# Residue replacements in an antibody Fv against a Eubacteriales RNA-binding protein

The target is an RNA-binding protein from Eubacteriales, or possibly one domain of it. The site spans strands, loops and the end of a helix.

Target sequence: MVIYEQGGLVKSLSGHDKNEIFVILREEGEYLYLADGKTRTSDKPKRKNKKHVQIIHVKKEELNQKLVQGLPVTDVEIKTFIRHFKREN

Starting Fv: VH: QVQLVQSGGEVKKPGASVKVSCKASGYDIDFFPLSWVRQAPGQGLEWMGWIFGDLRKTNYEQKFQGRVTMTTDTSTGTAYMELRSLTSDDTAVYYCARFRPAGNSTSRGGLATVWGQGTTVTVSS VL: DIQLTQSPDSLAVSLGERATINCKSSQSLFDSKLNLNGLAWYQQKPGQPPKLLIYWASNRYSGVPDRFSGSGSGTDFTLTISSLQAEDVAVYYCQQLLSSPVTFGGGTKVDIK

Predicted starting complex, target first:
Amino acid sequence: MVIYEQGGLVKSLSGHDKNEIFVILREEGEYLYLADGKTRTSDKPKRKNKKHVQIIHVKKEELNQKLVQGLPVTDVEIKTFIRHFKREN
Amino acid sequence: QVQLVQSGGEVKKPGASVKVSCKASGYDIDFFPLSWVRQAPGQGLEWMGWIFGDLRKTNYEQKFQGRVTMTTDTSTGTAYMELRSLTSDDTAVYYCARFRPAGNSTSRGGLATVWGQGTTVTVSS
Amino acid sequence: DIQLTQSPDSLAVSLGERATINCKSSQSLFDSKLNLNGLAWYQQKPGQPPKLLIYWASNRYSGVPDRFSGSGSGTDFTLTISSLQAEDVAVYYCQQLLSSPVTFGGGTKVDIK
Repeated sequence: MVIYEQGGLVKSLSGHDKNEIFVILREEGEYLYLADGKTRTSDKPKRKNKKHVQIIHVKKEELNQKLVQGLPVTDVEIKTFIRHFKREN
Repeated sequence: QVQLVQSGGEVKKPGASVKVSCKASGYDIDFFPLSWVRQAPGQGLEWMGWIFGDLRKTNYEQKFQGRVTMTTDTSTGTAYMELRSLTSDDTAVYYCARFRPAGNSTSRGGLATVWGQGTTVTVSS
Repeated sequence: DIQLTQSPDSLAVSLGERATINCKSSQSLFDSKLNLNGLAWYQQKPGQPPKLLIYWASNRYSGVPDRFSGSGSGTDFTLTISSLQAEDVAVYYCQQLLSSPVTFGGGTKVDIK
């Protein structure tokens, strides 16, 4: 069973955003609410079905703690995490 | 910036209905629970229910079951709360508020980080 | 349903003095998954909607002055204003974060003595 944690990463498998990396903001049933800190923010997320993403087994603990507590996260935090992941991988 | 702007105050007679609007800007209204909270003159806050438009889910407080309908219009980013069969006990300021759920579920209470300005509804003979 | 009882109903405090507001829950608000207590505090000034002050019992929300602090656990919670300012005249509400229906305390009105 794949676990989609808040503050973790996914890669899009399909659509015009294929191969783009997103932070998981929230999970609802078969859907994830995703942000990249660019055009998709914590206030205007992208919704994707779990079958259209691939989990990336990393999580930013600071983002996780904010999100599980119901707090907003910033575009800078999101962009920084994605950028760091891309540079390391 | 995230903002909730509500429709203007209304005066209604007993037995009528009222429909209050709440227009969201700066965020996708359907992707977060939106609660309606009312406050009678000199009284505390009373949660009426929430709607999660994207999932087509509503959760009404038991007191309002059968009298309240909450909806969203995605094309305009506007939420609506209709309260039917009004009595003088329904005289209050009605607020919409964006709740940010804790954890991965919208079934819990959450933090109301953004509130509308309020809409005064007066029910009088 | 989780019921919240605030005390006192009102208090008057001299400028610069400490104001203490209590909130008691009918059930424990401890969330074992998060290891946090699910209580928030709101400030409502006359003619305005409520504003979030404290979340998860003790954390100040963004922009909230240091003079506001929250404490407590389980069923007993406290909001403290360490040095009351004129702009702190308001009604304060607690709210539980754990379950539906969403419930609030009855409110505590804070005035200047």

Binder residues are marked HC (heavy chain) or LC (light chain) and numbered sequentially along each chain; unmarked residues belong to the target. Initially, the HC meets strand residues Arg26, Glu28, Tyr33 and Arg47 and the loop around Asp43, while the LC covers Val68, Gln69 and Leu71. All structures and changes in binding are computed, not measured. Each mutant is compared with the baseline, the best design so far.

1. Once HC Phe31Tyr and HC Thr106Ile are in the sequence, predicted affinity is essentially unchanged. In CDR-H1, HC Tyr31 keeps the packing on Tyr33 and Pro45 and the backbone hydrogen bond to Arg26. In CDR-H3, HC Ile106 settles against Glu28 and HC Asn104 engages Glu27, without net benefit. Neither replacement is kept.

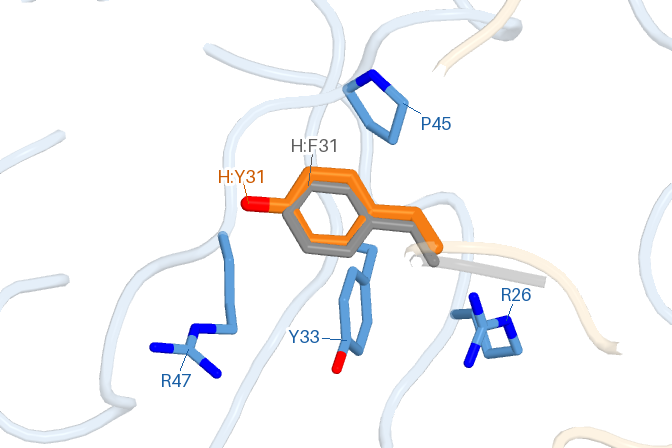
HC Phe31Tyr, with the old side chain gray, the new one orange, and target residues Arg26, Tyr33, Pro45 and Arg47 blue. In every panel, a dashed line is a polar contact in that particular model; the text goes by what most predictions agree on, which may be fewer bonds.

2. The variant with HC Gly103Arg and HC Ser107Asn, set against the baseline, is a stronger predicted binder. HC Arg103 keeps glycine's backbone hydrogen bond with Val68, and HC position 107 has no stable contact before or after. Elsewhere, HC Asn104 gains hydrogen bonds to Gln6 and Glu27, and HC Phe32 reaches Pro45, suggesting an indirect effect through CDR-H3 shape. Both replacements carry forward.

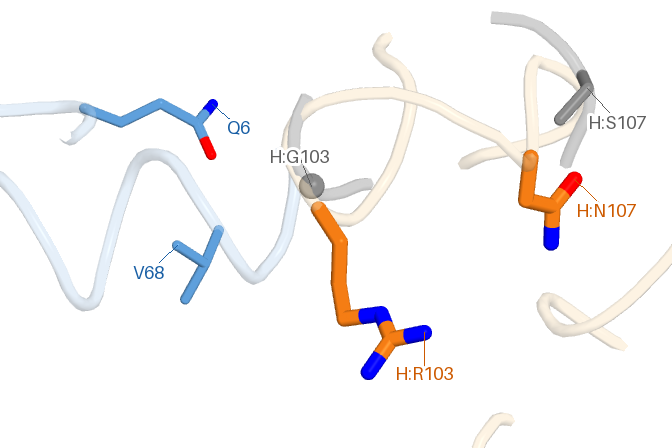
HC Gly103Arg and HC Ser107Asn with Gln6 and Val68.

3. Our model estimates that HC Pro101Phe boosts binding. Proline only grazes Leu67 and Gly70; phenylalanine also brushes Arg26 and Glu28, while HC Asn104 loses its bond to Gln6. These contacts do not explain the gain, although releasing proline's backbone constraint may contribute. This mutant becomes the baseline.

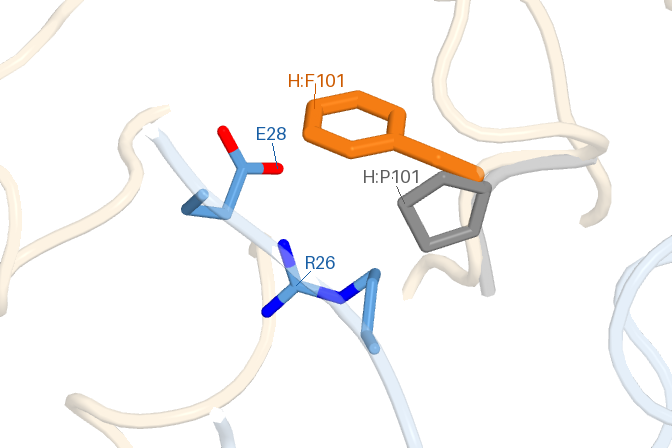
HC Pro101Phe with Arg26 and Glu28.

4. When introduced into this binder, HC Phe32Ser severely impairs predicted binding. The phenyl ring lies against Asp43 and Pro45, whereas serine makes no lasting contact and is probably too small to cover this target loop. The baseline stands.

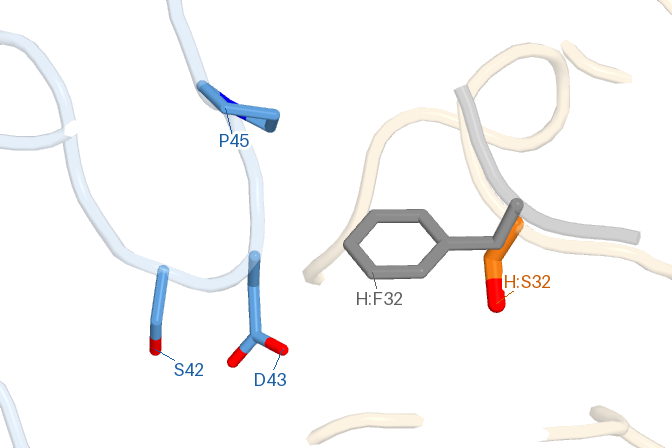
HC Phe32Ser with Ser42, Asp43 and Pro45.

5. The prediction for HC Tyr27Phe with HC Leu55Glu, in short: much worse binding. HC Phe27 still rests on Asp43. In CDR-H2, HC Glu55 trades leucine's packing on Glu28 for a salt bridge with Arg47, and HC Asp54 loses hold of Tyr33. Adjacent acids may disturb this loop, but neither replacement is tested alone. Both are dropped.

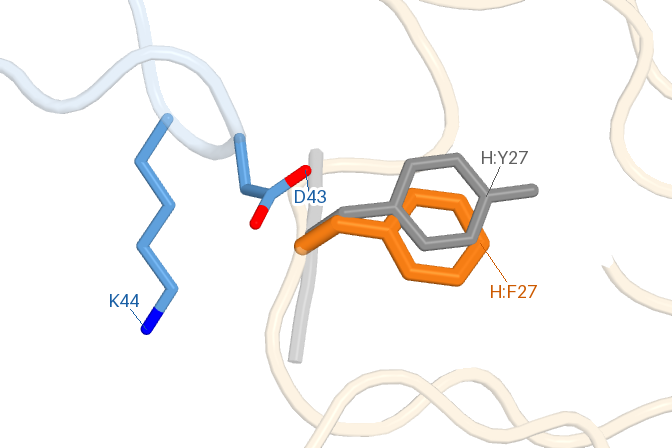
HC Tyr27Phe with Asp43 and Lys44.

6. The HC Phe101Asp change greatly hurts modelled binding. Aspartate puts a negative charge near Glu28, where the ring made only light contact. Repulsion plausibly shifts the interface, since HC Arg103 loses its bond with Val68 and LC Tyr61 leaves Leu71. HC Phe101 stays.

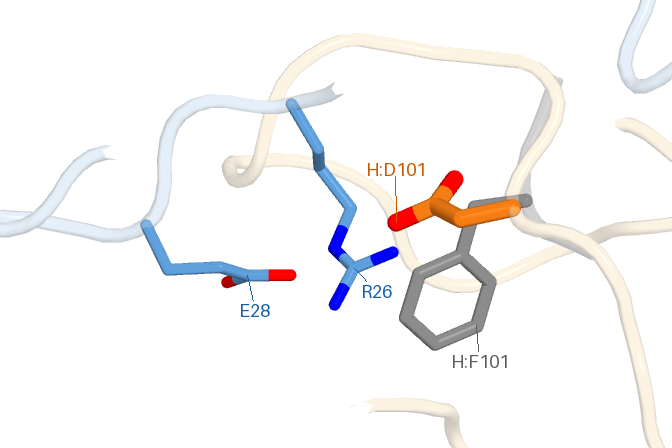
HC Phe101Asp with Arg26 and Glu28.

7. Once LC Tyr55Gln and LC Tyr61Ile are in place, expected affinity is far lower. Both tyrosines, in the framework and CDR-L2 respectively, pack against Leu71; glutamine only skims it and isoleucine has no steady partner. HC Arg100 also loses its salt bridge with Asp43. Leu71 appears to favor aromatic cover, and both tyrosines are retained.

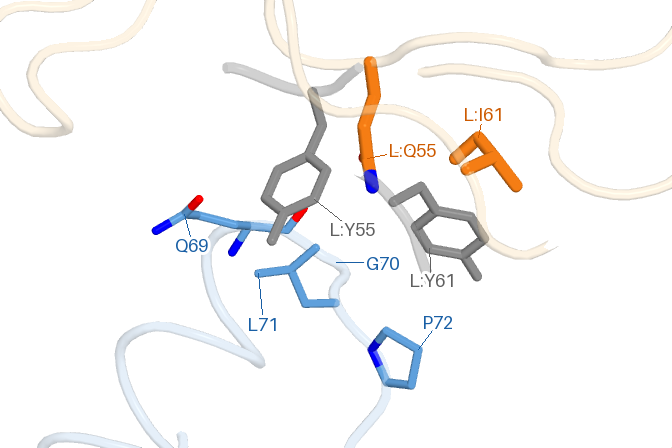
LC Tyr55Gln and LC Tyr61Ile with Gln69, Gly70, Leu71 and Pro72.

8. The HC Phe31Ala variant is predicted to bind more strongly than the baseline. Alanine still touches Tyr33 and Pro45 and restores the backbone hydrogen bond to Arg26, which the baseline had lost. HC Phe32 now also meets Arg26, although HC Asp54 loses its salt bridge with Arg47. A smaller side chain may let CDR-H1 sit closer. The replacement joins the baseline.

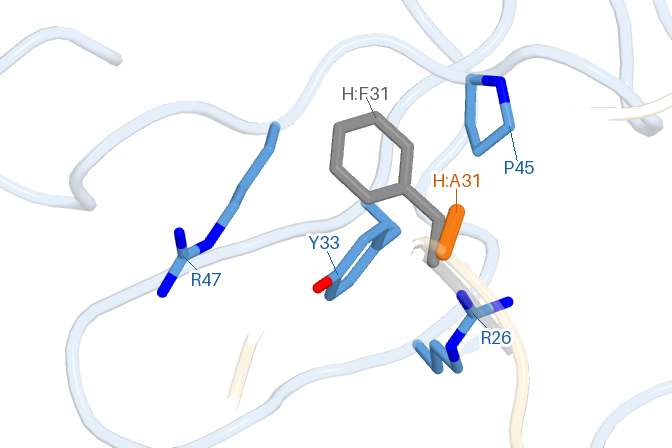
HC Phe31Ala with Arg26, Tyr33, Pro45 and Arg47.

9. Our model estimates that HC Arg103Gly diminishes binding. The backbone bond with Val68 persists, so contacts do not account for the loss; glycine may leave the loop too flexible. This reversion supports a role for HC Arg103 in mutant 2, and arginine stays.

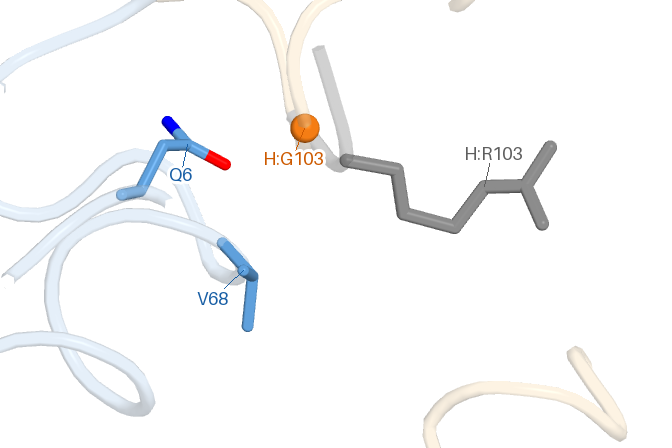
HC Arg103Gly with Gln6 and Val68.

10. When introduced into this binder, LC Tyr55Trp impairs computed binding. Tryptophan keeps the contact with Leu71 and adds one with Gln69, so lost packing is not the explanation. The bulkier ring may fit less well, and tyrosine is kept.

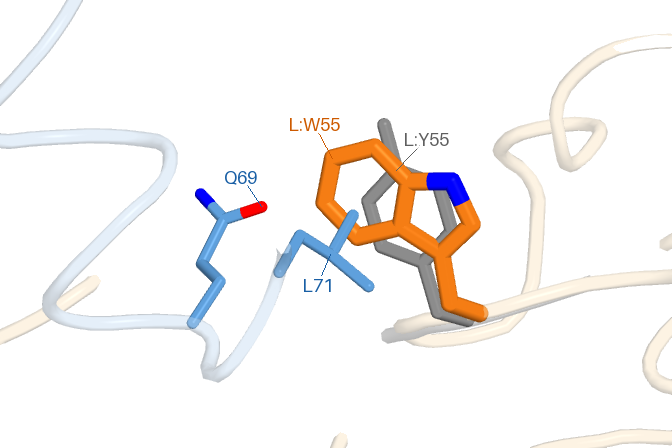
LC Tyr55Trp with Gln69 and Leu71.

11. In brief, the prediction for HC Asp28Asn with HC Phe101Val is worse binding. HC Asn28 preserves the backbone bond with Asp43 and the packing on Lys44, and HC Val101, like phenylalanine, hardly meets the target. Either the lost charge beside Lys44 or the lost ring could be responsible. Neither replacement is adopted.

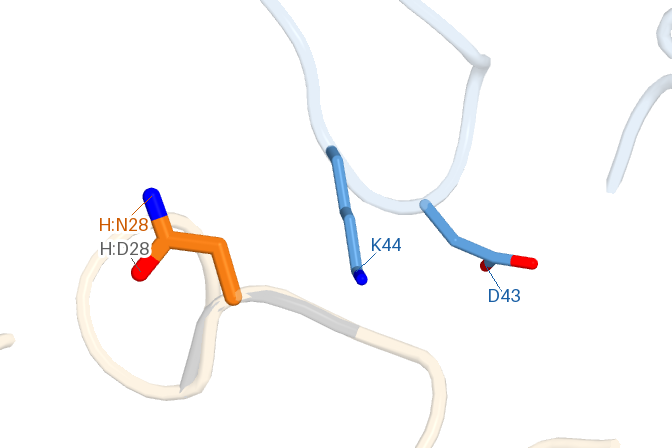
HC Asp28Asn with Asp43 and Lys44.

12. The combined HC Asp54Tyr and HC Arg108Asp change sharply hurts predicted binding. In the baseline, HC Asp54 hydrogen-bonds to Tyr33 and lies against Arg47, while HC Arg108 forms a salt bridge with Glu28. The mutant cannot be placed reliably on the target, so crowding by tyrosine and repulsion from Glu28 remain conjectures. The pair is discarded.

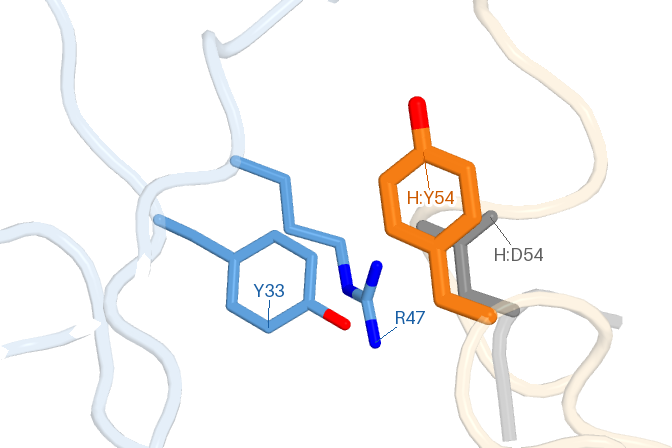
HC Asp54Tyr with Tyr33 and Arg47.

13. Once HC Asp54Glu and HC Arg100Thr are in the sequence, computed affinity is much lower. The longer HC Glu54 gains a salt bridge with Arg47 but loses Tyr33. HC Thr100 bonds to the Gly70 backbone but gives up arginine's salt bridge with Asp43 and packing on Pro72. HC Leu55 and HC Arg108 also release Glu28. The two effects cannot be separated, and the baseline stands.

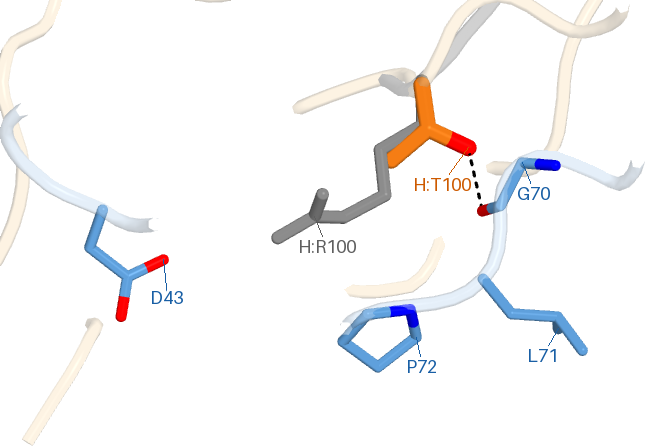
HC Arg100Thr with Asp43, Gly70, Leu71 and Pro72.

14. The HC Arg108Pro variant, set against the baseline, is a weaker predicted binder. The salt bridge with Glu28 disappears, as does the bond between HC Arg103 and Val68. Proline removes the charge and probably also distorts CDR-H3, so arginine is retained.

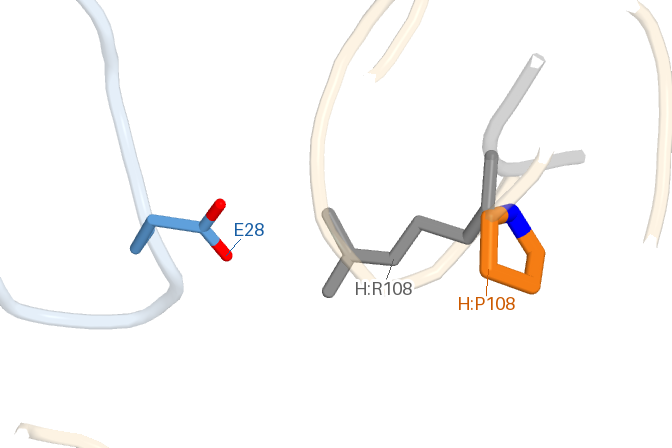
HC Arg108Pro with Glu28.

15. Our model estimates that HC Ala31Pro with HC Ala102Gly diminishes binding. HC Pro31 keeps alanine's contacts, and HC Gly102 gains a backbone bond to Gln6. However, HC Phe32 parts from Arg26 and HC Phe52 from Tyr33, perhaps because both replacements alter backbone preferences. Both alanines stay.

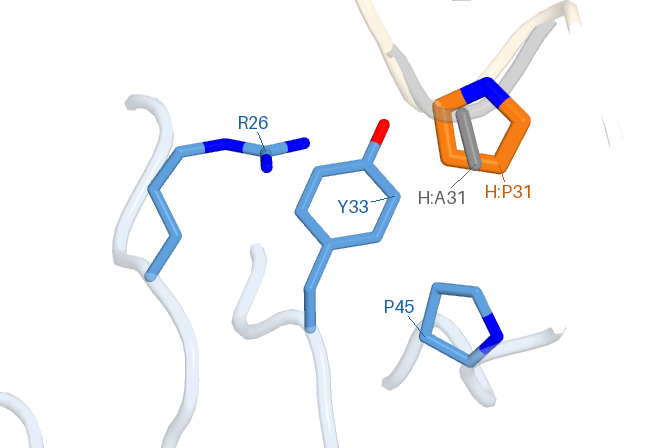
HC Ala31Pro with Arg26, Tyr33 and Pro45.

16. When introduced into this binder, HC Asn104Gly has no clear effect on predicted binding. Asparagine lies against Gln6 and Glu27 and bonds to the Glu27 backbone, whereas glycine merely brushes Gln6. These polar contacts may only just repay the cost of displacing water. The baseline is unchanged.

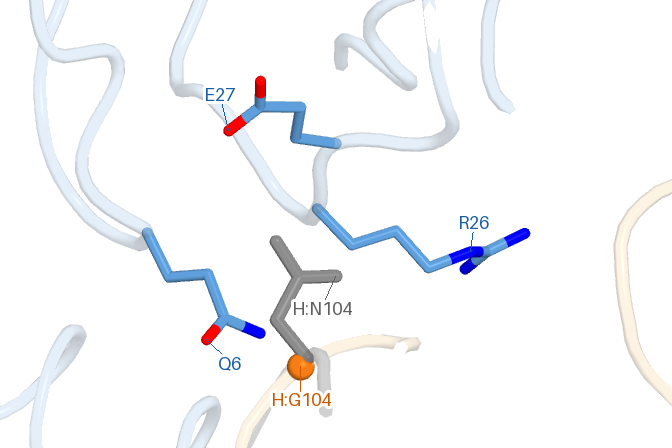
HC Asn104Gly with Gln6, Arg26 and Glu27.

17. The prediction for HC Arg103Leu, in short: likely no change. Leucine makes the same backbone bond with Val68. Given the loss with glycine, the position seems to benefit from a side chain that restrains the backbone, without needing positive charge. Arginine remains.

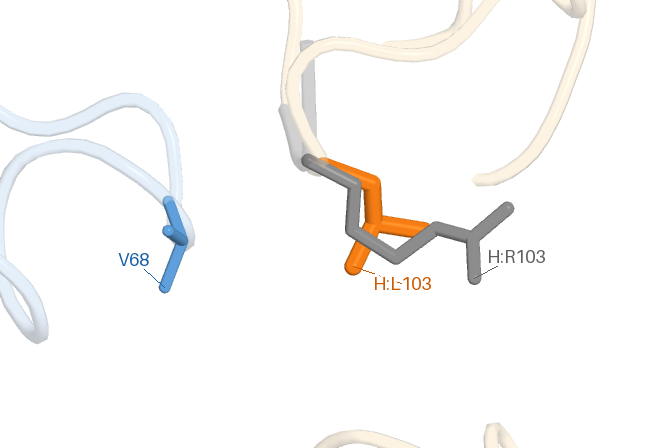
HC Arg103Leu with Val68.

18. The combined HC Phe32His and HC Asn104His change greatly hurts modelled binding. HC His32 exchanges packing on Arg26, Asp43 and Pro45 for hydrogen bonds to the Ser42 and Asp43 backbone, and HC His104 scarcely reaches Glu27. HC Arg100 loses its salt bridge and HC Arg103 its backbone bond. Mutants 4 and 16 point to HC Phe32His as the likelier cause, though it is not isolated. Neither replacement is kept.

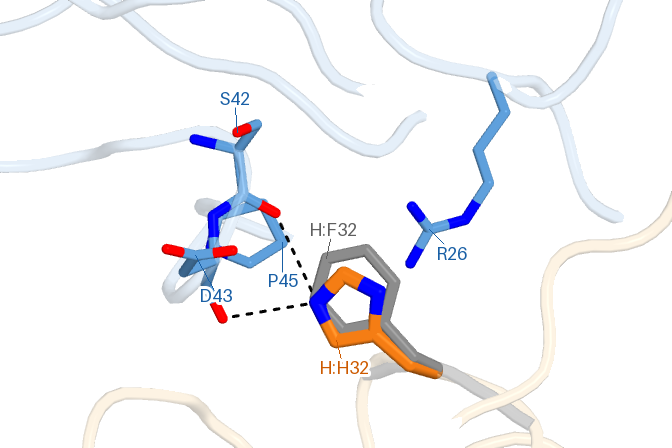
HC Phe32His with Arg26, Ser42, Asp43 and Pro45.

The best design is mutant 8, which carries HC Phe31Ala, HC Pro101Phe, HC Gly103Arg and HC Ser107Asn. It is predicted to bind far better than the starting Fv, and its interface is modelled with confidence.

Final Fv: VH: QVQLVQSGGEVKKPGASVKVSCKASGYDIDAFPLSWVRQAPGQGLEWMGWIFGDLRKTNYEQKFQGRVTMTTDTSTGTAYMELRSLTSDDTAVYYCARFRFARNSTNRGGLATVWGQGTTVTVSS VL: DIQLTQSPDSLAVSLGERATINCKSSQSLFDSKLNLNGLAWYQQKPGQPPKLLIYWASNRYSGVPDRFSGSGSGTDFTLTISSLQAEDVAVYYCQQLLSSPVTFGGGTKVDIK

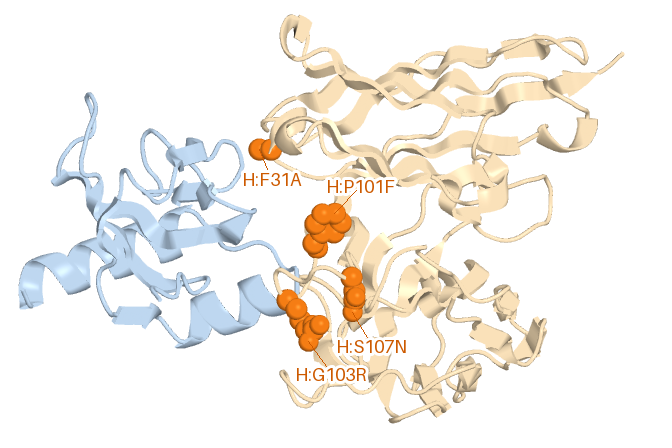
The final complex, with the target pale blue, the binder pale orange and side chains that differ from the start as orange spheres.

Against this target, the predictions favor aromatic packing on two loops: HC Phe32 over Asp43 and Pro45, and LC Tyr55 with LC Tyr61 around Leu71. They also favor arginines facing the target's acids, with HC Arg108 at Glu28 and HC Arg100 at Asp43, alongside the untested HC Arg98. The short HC Asp54 appears to suit Tyr33, although the evidence for it, HC Arg100 and LC Tyr61 comes from paired replacements. HC position 31 does best with a small alanine, HC position 101 with phenylalanine, and HC position 103 with arginine or leucine, while the HC Asn104 side chain is dispensable.

The predictions disfavor an acid at HC position 101 near Glu28, polar residues at HC position 32, glycine at HC position 103, proline at HC position 108 and tryptophan at LC position 55. They also give no reward for new hydrogen bonds or Arg47 salt bridges that come at the expense of established packing.